Substitutions in a minibinder against a VapC45 PIN-like domain-containing protein

The target was a VapC45 PIN-like domain-containing protein, of which the sequence used may represent a single domain. Its binding site was a largely nonpolar helical surface bordered by loops.

Target sequence: MKIYIDENLPYRALVEPLTKLFRKHVFRHPGQETLTGVEDVELFESLSERDFDAIITQDANQLSNSDERSGLRSAGLHWIGVPQLNEPGLHGLGAVAGMVISGLPYFFESDAELPHIYRLKPAAHRAKRGPDIEPV

Starting design, a 71-residue minibinder: QNASYDINTGMNIEEIRRLSRSEWKTALLAAVKAYYRSYYGEEESSEARKMIEKFVDWLVEAIAELLREAA

Structure prediction before any mutation:
Amino acid sequence: MKIYIDENLPYRALVEPLTKLFRKHVFRHPGQETLTGVEDVELFESLSERDFDAIITQDANQLSNSDERSGLRSAGLHWIGVPQLNEPGLHGLGAVAGMVISGLPYFFESDAELPHIYRLKPAAHRAKRGPDIEPV
Amino acid sequence: QNASYDINTGMNIEEIRRLSRSEWKTALLAAVKAYYRSYYGEEESSEARKMIEKFVDWLVEAIAELLREAA
């Protein structure tokens, strides 16, 4: 799959390590695509034109907006949400990285043809493993 | 003060520059392991531990590259 790491994540630190770990997939960030500062609906259209399958972003409330959900559906994009954490510095980077490498295998093993939302969980989450999954 | 934070990485640049690569690795490894264990509800296997350590080594190299570019 071809996966975009949104600008609200530590994308410059994550892209190379993720690409090296998940060799069957391609990770790209805003600087590599010249998409820095592009707003959500226009971003989703641009990602679709570039054959992206998914976006990883830090925005639990982004999808409360029906225009943005509709944009994801039209673009054929899976949406992978990293919950917002109040962890600065290296600990914050490690937290995001840990959630992503733990949660992405569930997404890659999913066989959904239609766009789905995959909400990654914080470390303190209890009984149920894997992301929360729903149709876009 | 906001200039001392890299929004793209969420890191305090001054804090990072005061630490060694060994200290970077120690902090990152602890954090990544904690979240990995949360997803699986158990301590990582030997194979998973090796994967995490290699991934953290790549994170350390990525940070070092970002600091060189910022200098």

All structures and effects described here were computed, not measured, with each effect derived by comparing predicted interfaces. Every mutant was built on, and compared with, the best design so far, termed the current lead. Substitutions always refer to binder residues.

Phe55Asp replaced a residue in the binder's third helix that lay against target Pro17, Leu18, Leu21, Ala97 and Ile101. With this substitution, the binder was predicted to bind far worse than the starting design. The mutant could not be placed on the target with confidence. A short, charged side chain probably could neither fill this hydrophobic patch nor repay the cost of shedding its water.

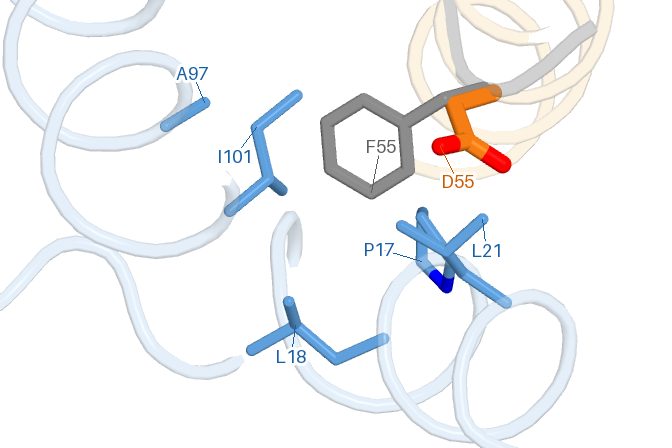
Phe55Asp laid onto the earlier design's pose, with the old side chain in gray, the new one in orange, and target Pro17, Leu18, Leu21, Ala97 and Ile101 in blue. Throughout, dashed lines are the polar contacts of just the one model drawn; a bond that most other predictions lack is treated as absent in the text.

Tyr36Trp changed a second-helix residue that only grazed target Ser102. The resulting mutant was a tighter predicted binder and became the current lead. Trp36 hydrogen-bonded to that serine through backbone, while binder Tyr39 gained a backbone hydrogen bond with target Tyr106 and lost its packing on target Lys121. The indole showed no packing of its own on the target, so it may have helped indirectly, by adjusting how the helix sat.

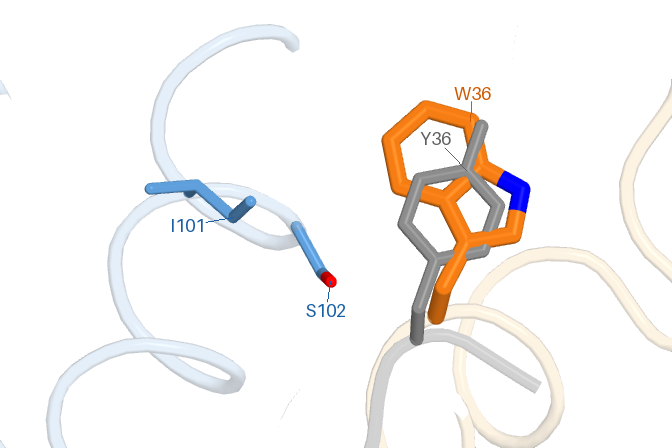
Tyr36Trp beside target Ile101 and Ser102.

Asn8Asp altered a binder loop residue that lightly touched target Pro10. When introduced, it left predicted binding about the same and was not kept. Asp8 made no consistent target contact, which suggested that the added charge remained in solvent.

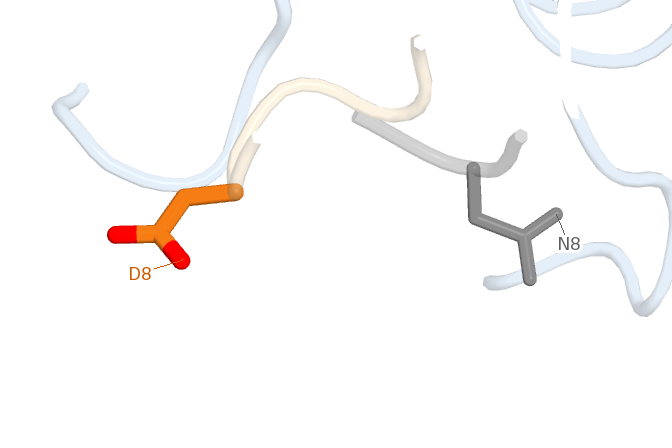
Asn8Asp, with the old binder laid onto the new pose and no target residue near enough to be drawn.

Ala31Glu lengthened a second-helix side chain that rested on target Gly94. Once this substitution was made, the binder was expected to bind better, and the mutant became the current lead. Glu31 kept the glycine contact and both packed against and hydrogen-bonded to target His91, despite lying near the like charge of target Glu87. Elsewhere, binder Asn8 gained a hydrogen bond to the backbone of target Leu9, and binder Leu59 reached target Ala97. The added contacts apparently outweighed any repulsion.

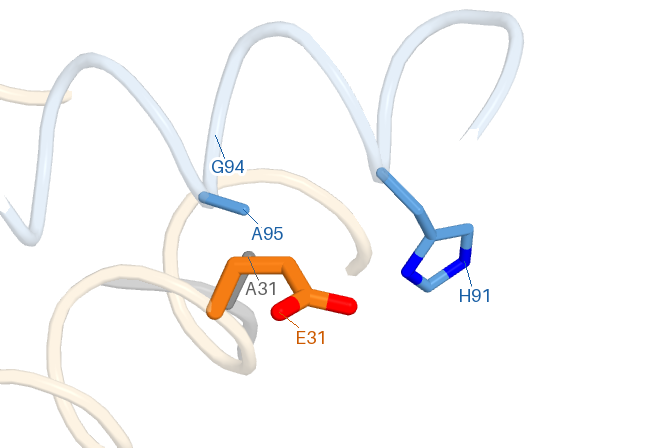
Ala31Glu with target His91, Gly94 and Ala95.

Tyr39Asn replaced a second-helix residue that packed against target Met99, Ser102, Gly103, Arg129 and Gly130 and formed backbone-mediated hydrogen bonds with target Tyr106 and Lys121. The result was a looser predicted binder than the current lead. Asn39 hydrogen-bonded to target Ser102 and, through backbone, Arg126, but packed only on the serine. The new polar contacts seemed unable to replace the broad coverage of the tyrosine.

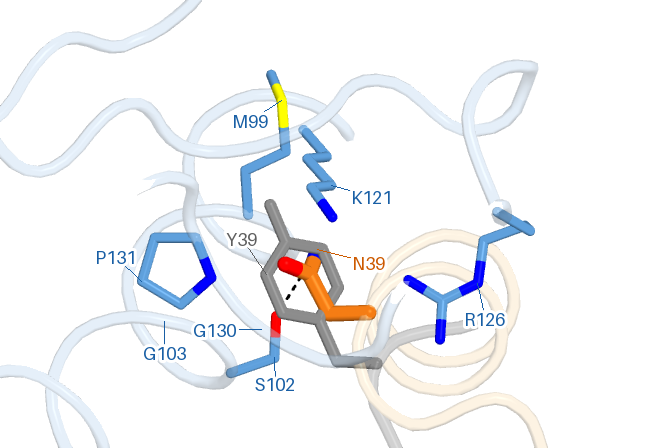
Tyr39Asn with target Met99, Ser102, Gly103, Lys121 and Arg126.

Ala62Ser added a hydroxyl where the third helix met target Ala13 and Pro17. In this binder, it had no appreciable effect on modelled binding and was not retained. Ser62 preserved that packing and hydrogen-bonded to the backbone of target Ala13. Serine was presumably small enough to fit, with its new bond merely replacing one to water.

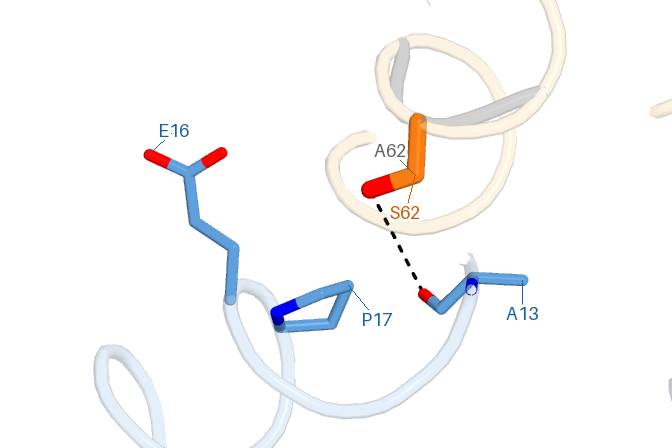
Ala62Ser beside target Ala13, Glu16 and Pro17.

Glu65Arg reversed the charge of a third-helix residue that had no persistent contact with the target. With arginine in place, the binder was predicted to bind about equally well, and the current lead stood. Arg65 only brushed target Arg12 and Glu16, so the position was probably too peripheral for its charge to matter.

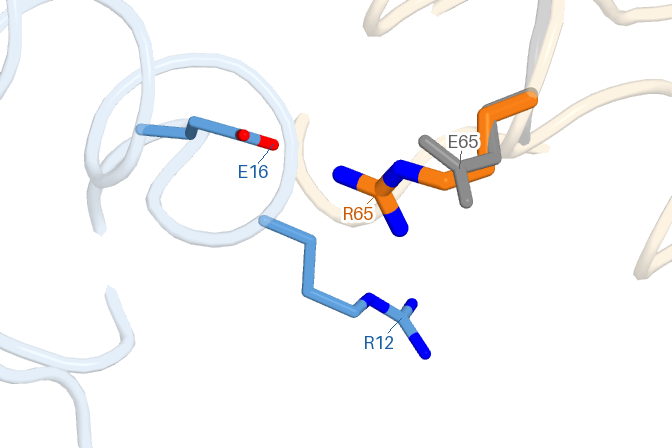
Glu65Arg with target Arg12 and Glu16.

Asn8Ala shortened the loop residue that now packed against target Pro10 and Tyr11 and hydrogen-bonded to the backbone of target Leu9. The mutant was computed to be about as tight a binder as the current lead and was set aside. Ala8 lay against target Tyr11 and Arg12 and bonded to them backbone to backbone. The loop appeared to have traded one arrangement for another of similar value.

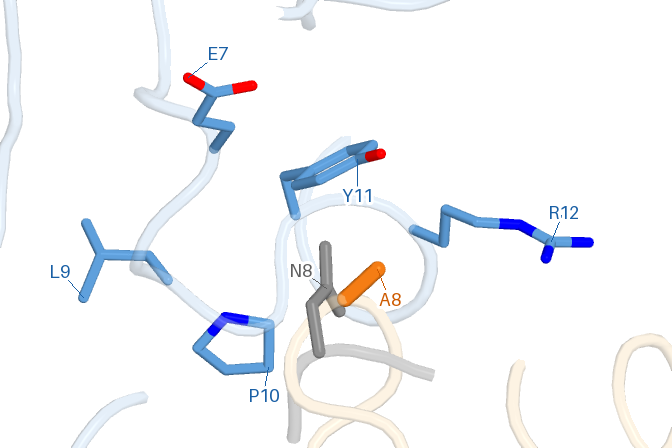
Asn8Ala with target Leu9, Pro10, Tyr11 and Arg12.

Ile63Leu moved the branch point of a third-helix side chain that sat on target Leu93. Its introduction made little difference to predicted binding, and isoleucine was retained. Leu63 made only glancing contact with target Leu90, while binder Trp36 gained packing on target Ser102. The original contact may have been minor, or its loss offset elsewhere.

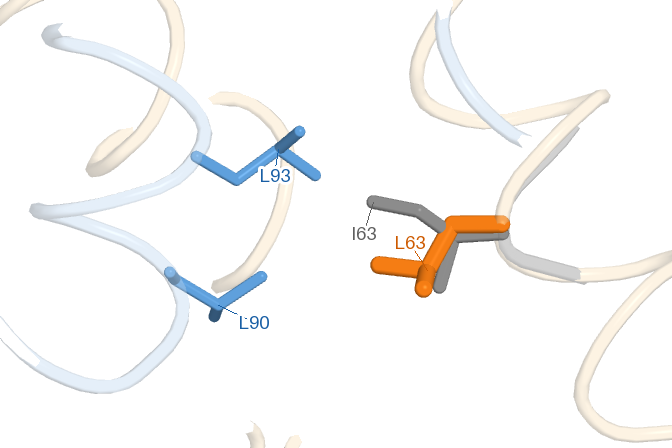
Ile63Leu near target Leu90 and Leu93.

Ser38Phe enlarged a second-helix residue that touched target Ala123 and hydrogen-bonded to the target backbone at Ala124 and Arg129. After this substitution, the binder was expected to bind about as well as before, leaving the current lead unchanged. Phe38 packed against target Pro122 and Ala123 without those hydrogen bonds, plausibly an even exchange of polar for nonpolar contact.

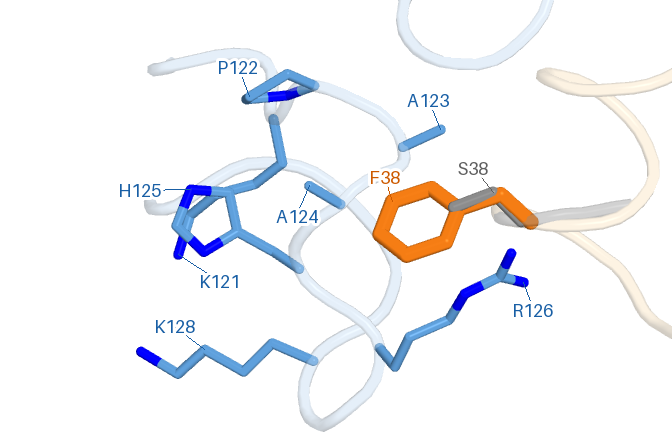
Ser38Phe with target Lys121, Pro122, Ala123 and Ala124.

Leu59Lys changed a third-helix residue in contact with target Pro17 and Ala97. This gave a far looser predicted binder than the current lead. No reliable bound arrangement emerged, so new contacts could not be assigned. The likely cause was the placement of a charge on the same nonpolar surface that binder Phe55 occupied.

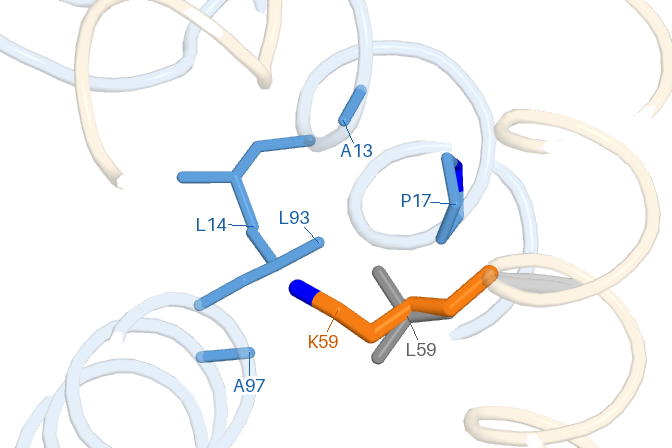
Leu59Lys laid onto the earlier design's pose, with target Ala13, Leu14, Pro17, Leu93 and Ala97.

Glu31Arg reversed the charge of the residue that contacted target His91 and Gly94 close to Glu87. When introduced, it left computed binding essentially unchanged, and glutamate stayed. Arg31 formed a salt bridge with target Glu87 and packed against target His91, Gly94 and Ala95, but lacked the hydrogen bond to the histidine. Because opposite charges fared alike, the advantage over alanine probably came from a side chain long enough to reach target His91.

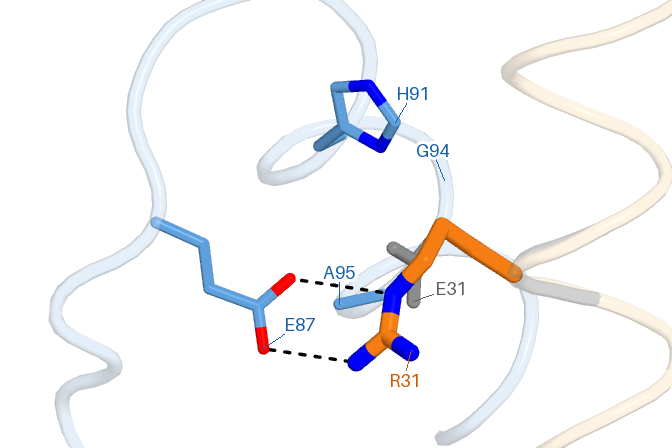
Glu31Arg with target Glu87, His91, Gly94 and Ala95.

Ile7Trp replaced a loop residue that did not regularly touch the target. With tryptophan there, the binder was predicted to bind about equally well, and the substitution was not carried forward. Trp7 reached target Pro10, Gly92, Leu93 and Val96, but binder Asn8 lost its contacts with target Leu9 and Tyr11. The gain at one loop position may have been cancelled at the next.

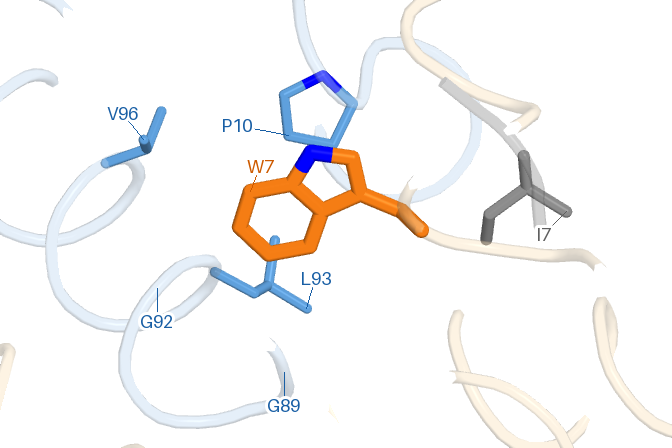
Ile7Trp, with the old binder laid onto the new pose, beside target Pro10, Gly92, Leu93 and Val96.

Asn8Asp was tried again, now in the presence of binder Glu31, with the asparagine contacting target Leu9, Pro10 and Tyr11. The resulting binder roughly matched the current lead in predicted affinity and was not adopted. Asp8 retained only the packing on target Pro10, suggesting that the asparagine's hydrogen bond contributed little.

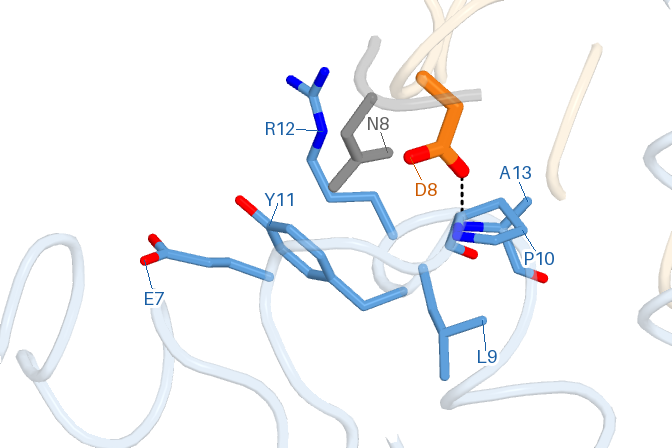
Asn8Asp with target Glu7, Leu9, Pro10, Tyr11 and Arg12.

Phe55Arg replaced the ring that covered target Pro17, Leu18, Leu21, Ala97 and Ile101. In this binder, it severely impaired predicted binding. The mutant's position on the target could not be established with confidence. Since a long cation fared as poorly as a short anion, this patch most likely required a nonpolar partner.

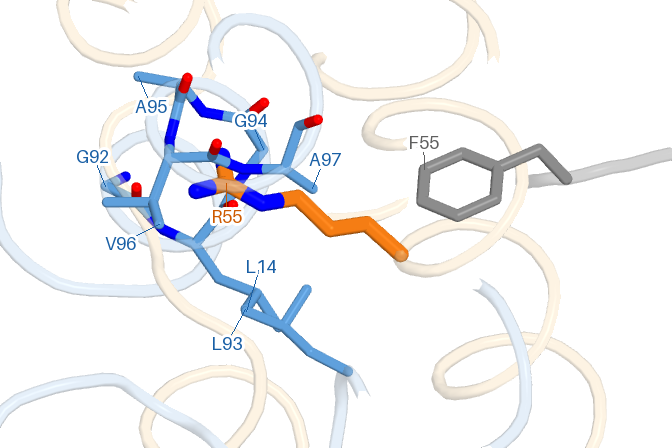
Phe55Arg laid onto the earlier design's pose, with target Leu14, Leu93, Gly94, Val96 and Ala97.

Leu28Phe put an aromatic ring where the second helix met target Leu90 and Leu93. With this change, the binder was expected to bind much as before, so leucine was kept. Phe28 maintained those contacts and added target Gly94, while binder Leu59 shifted from target Ala97 to Ala13. The site seemed to accommodate extra hydrophobic bulk without rewarding it.

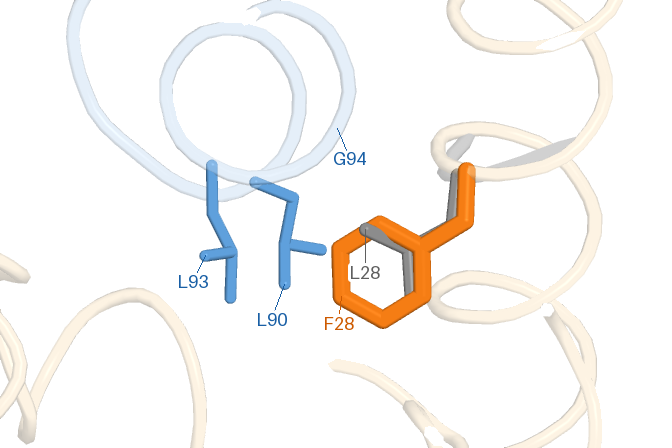
Leu28Phe beside target Leu90, Leu93 and Gly94.

Ala62Tyr enlarged the third-helix residue that faced target Ala13 and Pro17. The mutant was modelled as a looser binder than the current lead. Tyr62 lay on target Arg12 and Ala13, and binder Leu59 lost target Pro17 and Ala97 while gaining Ala13. Given that serine had been tolerated, the large ring probably disturbed the close seating of the helix.

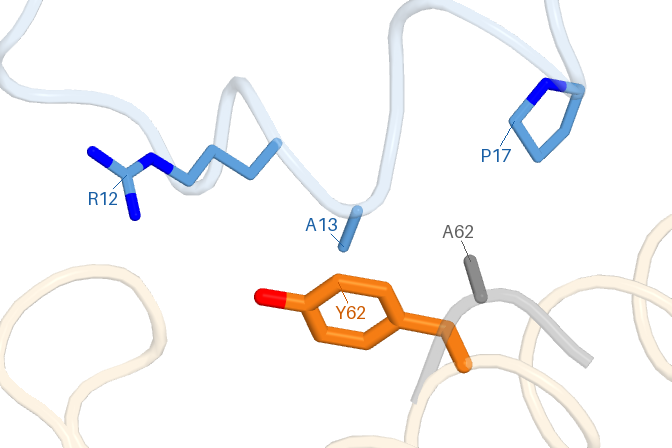
Ala62Tyr with target Arg12, Ala13 and Pro17.

Tyr39His exchanged the ring that spanned target Met99, Ser102, Gly103, Arg129 and Gly130 and hydrogen-bonded to the backbone of target Lys121. When introduced, it greatly weakened predicted binding. His39 packed only against target Ser102 and Arg129, hydrogen-bonding to the latter's backbone, and binder Val32 and Tyr35 lost target Ile101 and Ala95, respectively. Like asparagine, histidine probably lacked the reach of tyrosine, although the contacts did not explain why its penalty was larger.

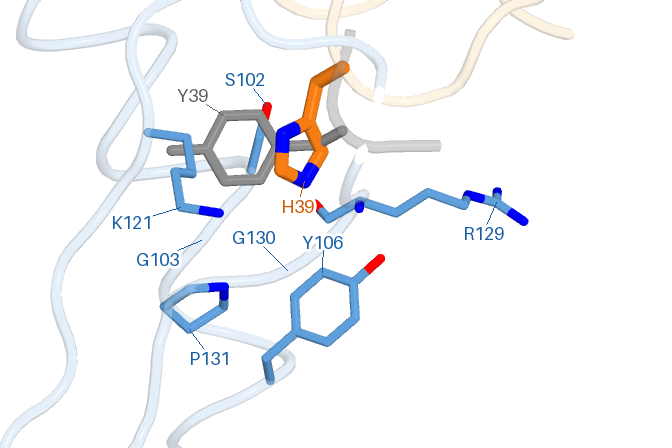
Tyr39His with target Ser102, Gly103, Tyr106, Lys121 and Arg129.

The best design overall was Tyr36Trp+Ala31Glu, which had a confidently modelled interface and was predicted to bind better than the starting design.

Final sequence: QNASYDINTGMNIEEIRRLSRSEWKTALLAEVKAYWRSYYGEEESSEARKMIEKFVDWLVEAIAELLREAA

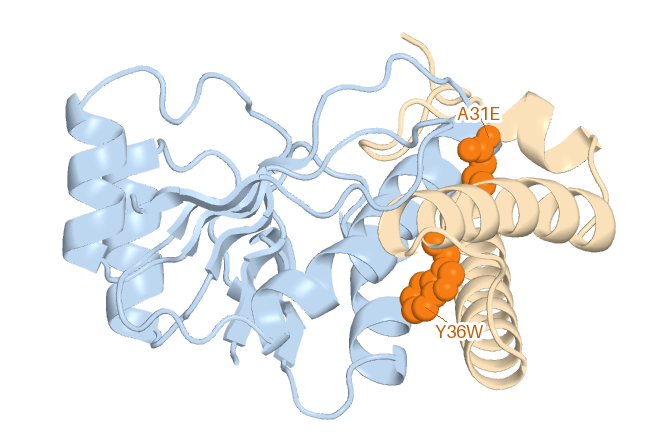
The whole final complex, with the target in pale blue, the binder in pale orange, and the Tyr36Trp+Ala31Glu side chains as orange spheres.

Taken together, the predictions favored a binder that covered the target's nonpolar surface with its second and third helices. On the third helix, they favored a large hydrophobic residue at position 55, a nonpolar one such as leucine at 59, and a small one at 62, all gathered around target Pro17. On the second, they favored tyrosine at 39 to bridge the target helix and its neighboring loop, tryptophan over tyrosine at 36, and a long side chain of either charge at 31 to reach target His91. Binder Val32, Tyr35, Tyr40 and Trp58 also lined the interface but were not varied, whereas binder positions 7, 8, 28, 38, 63 and 65 accepted the substitutions tried without predicted benefit. The predictions argued against charge at binder positions 55 and 59, a bulky ring at 62, and a shorter side chain at 39.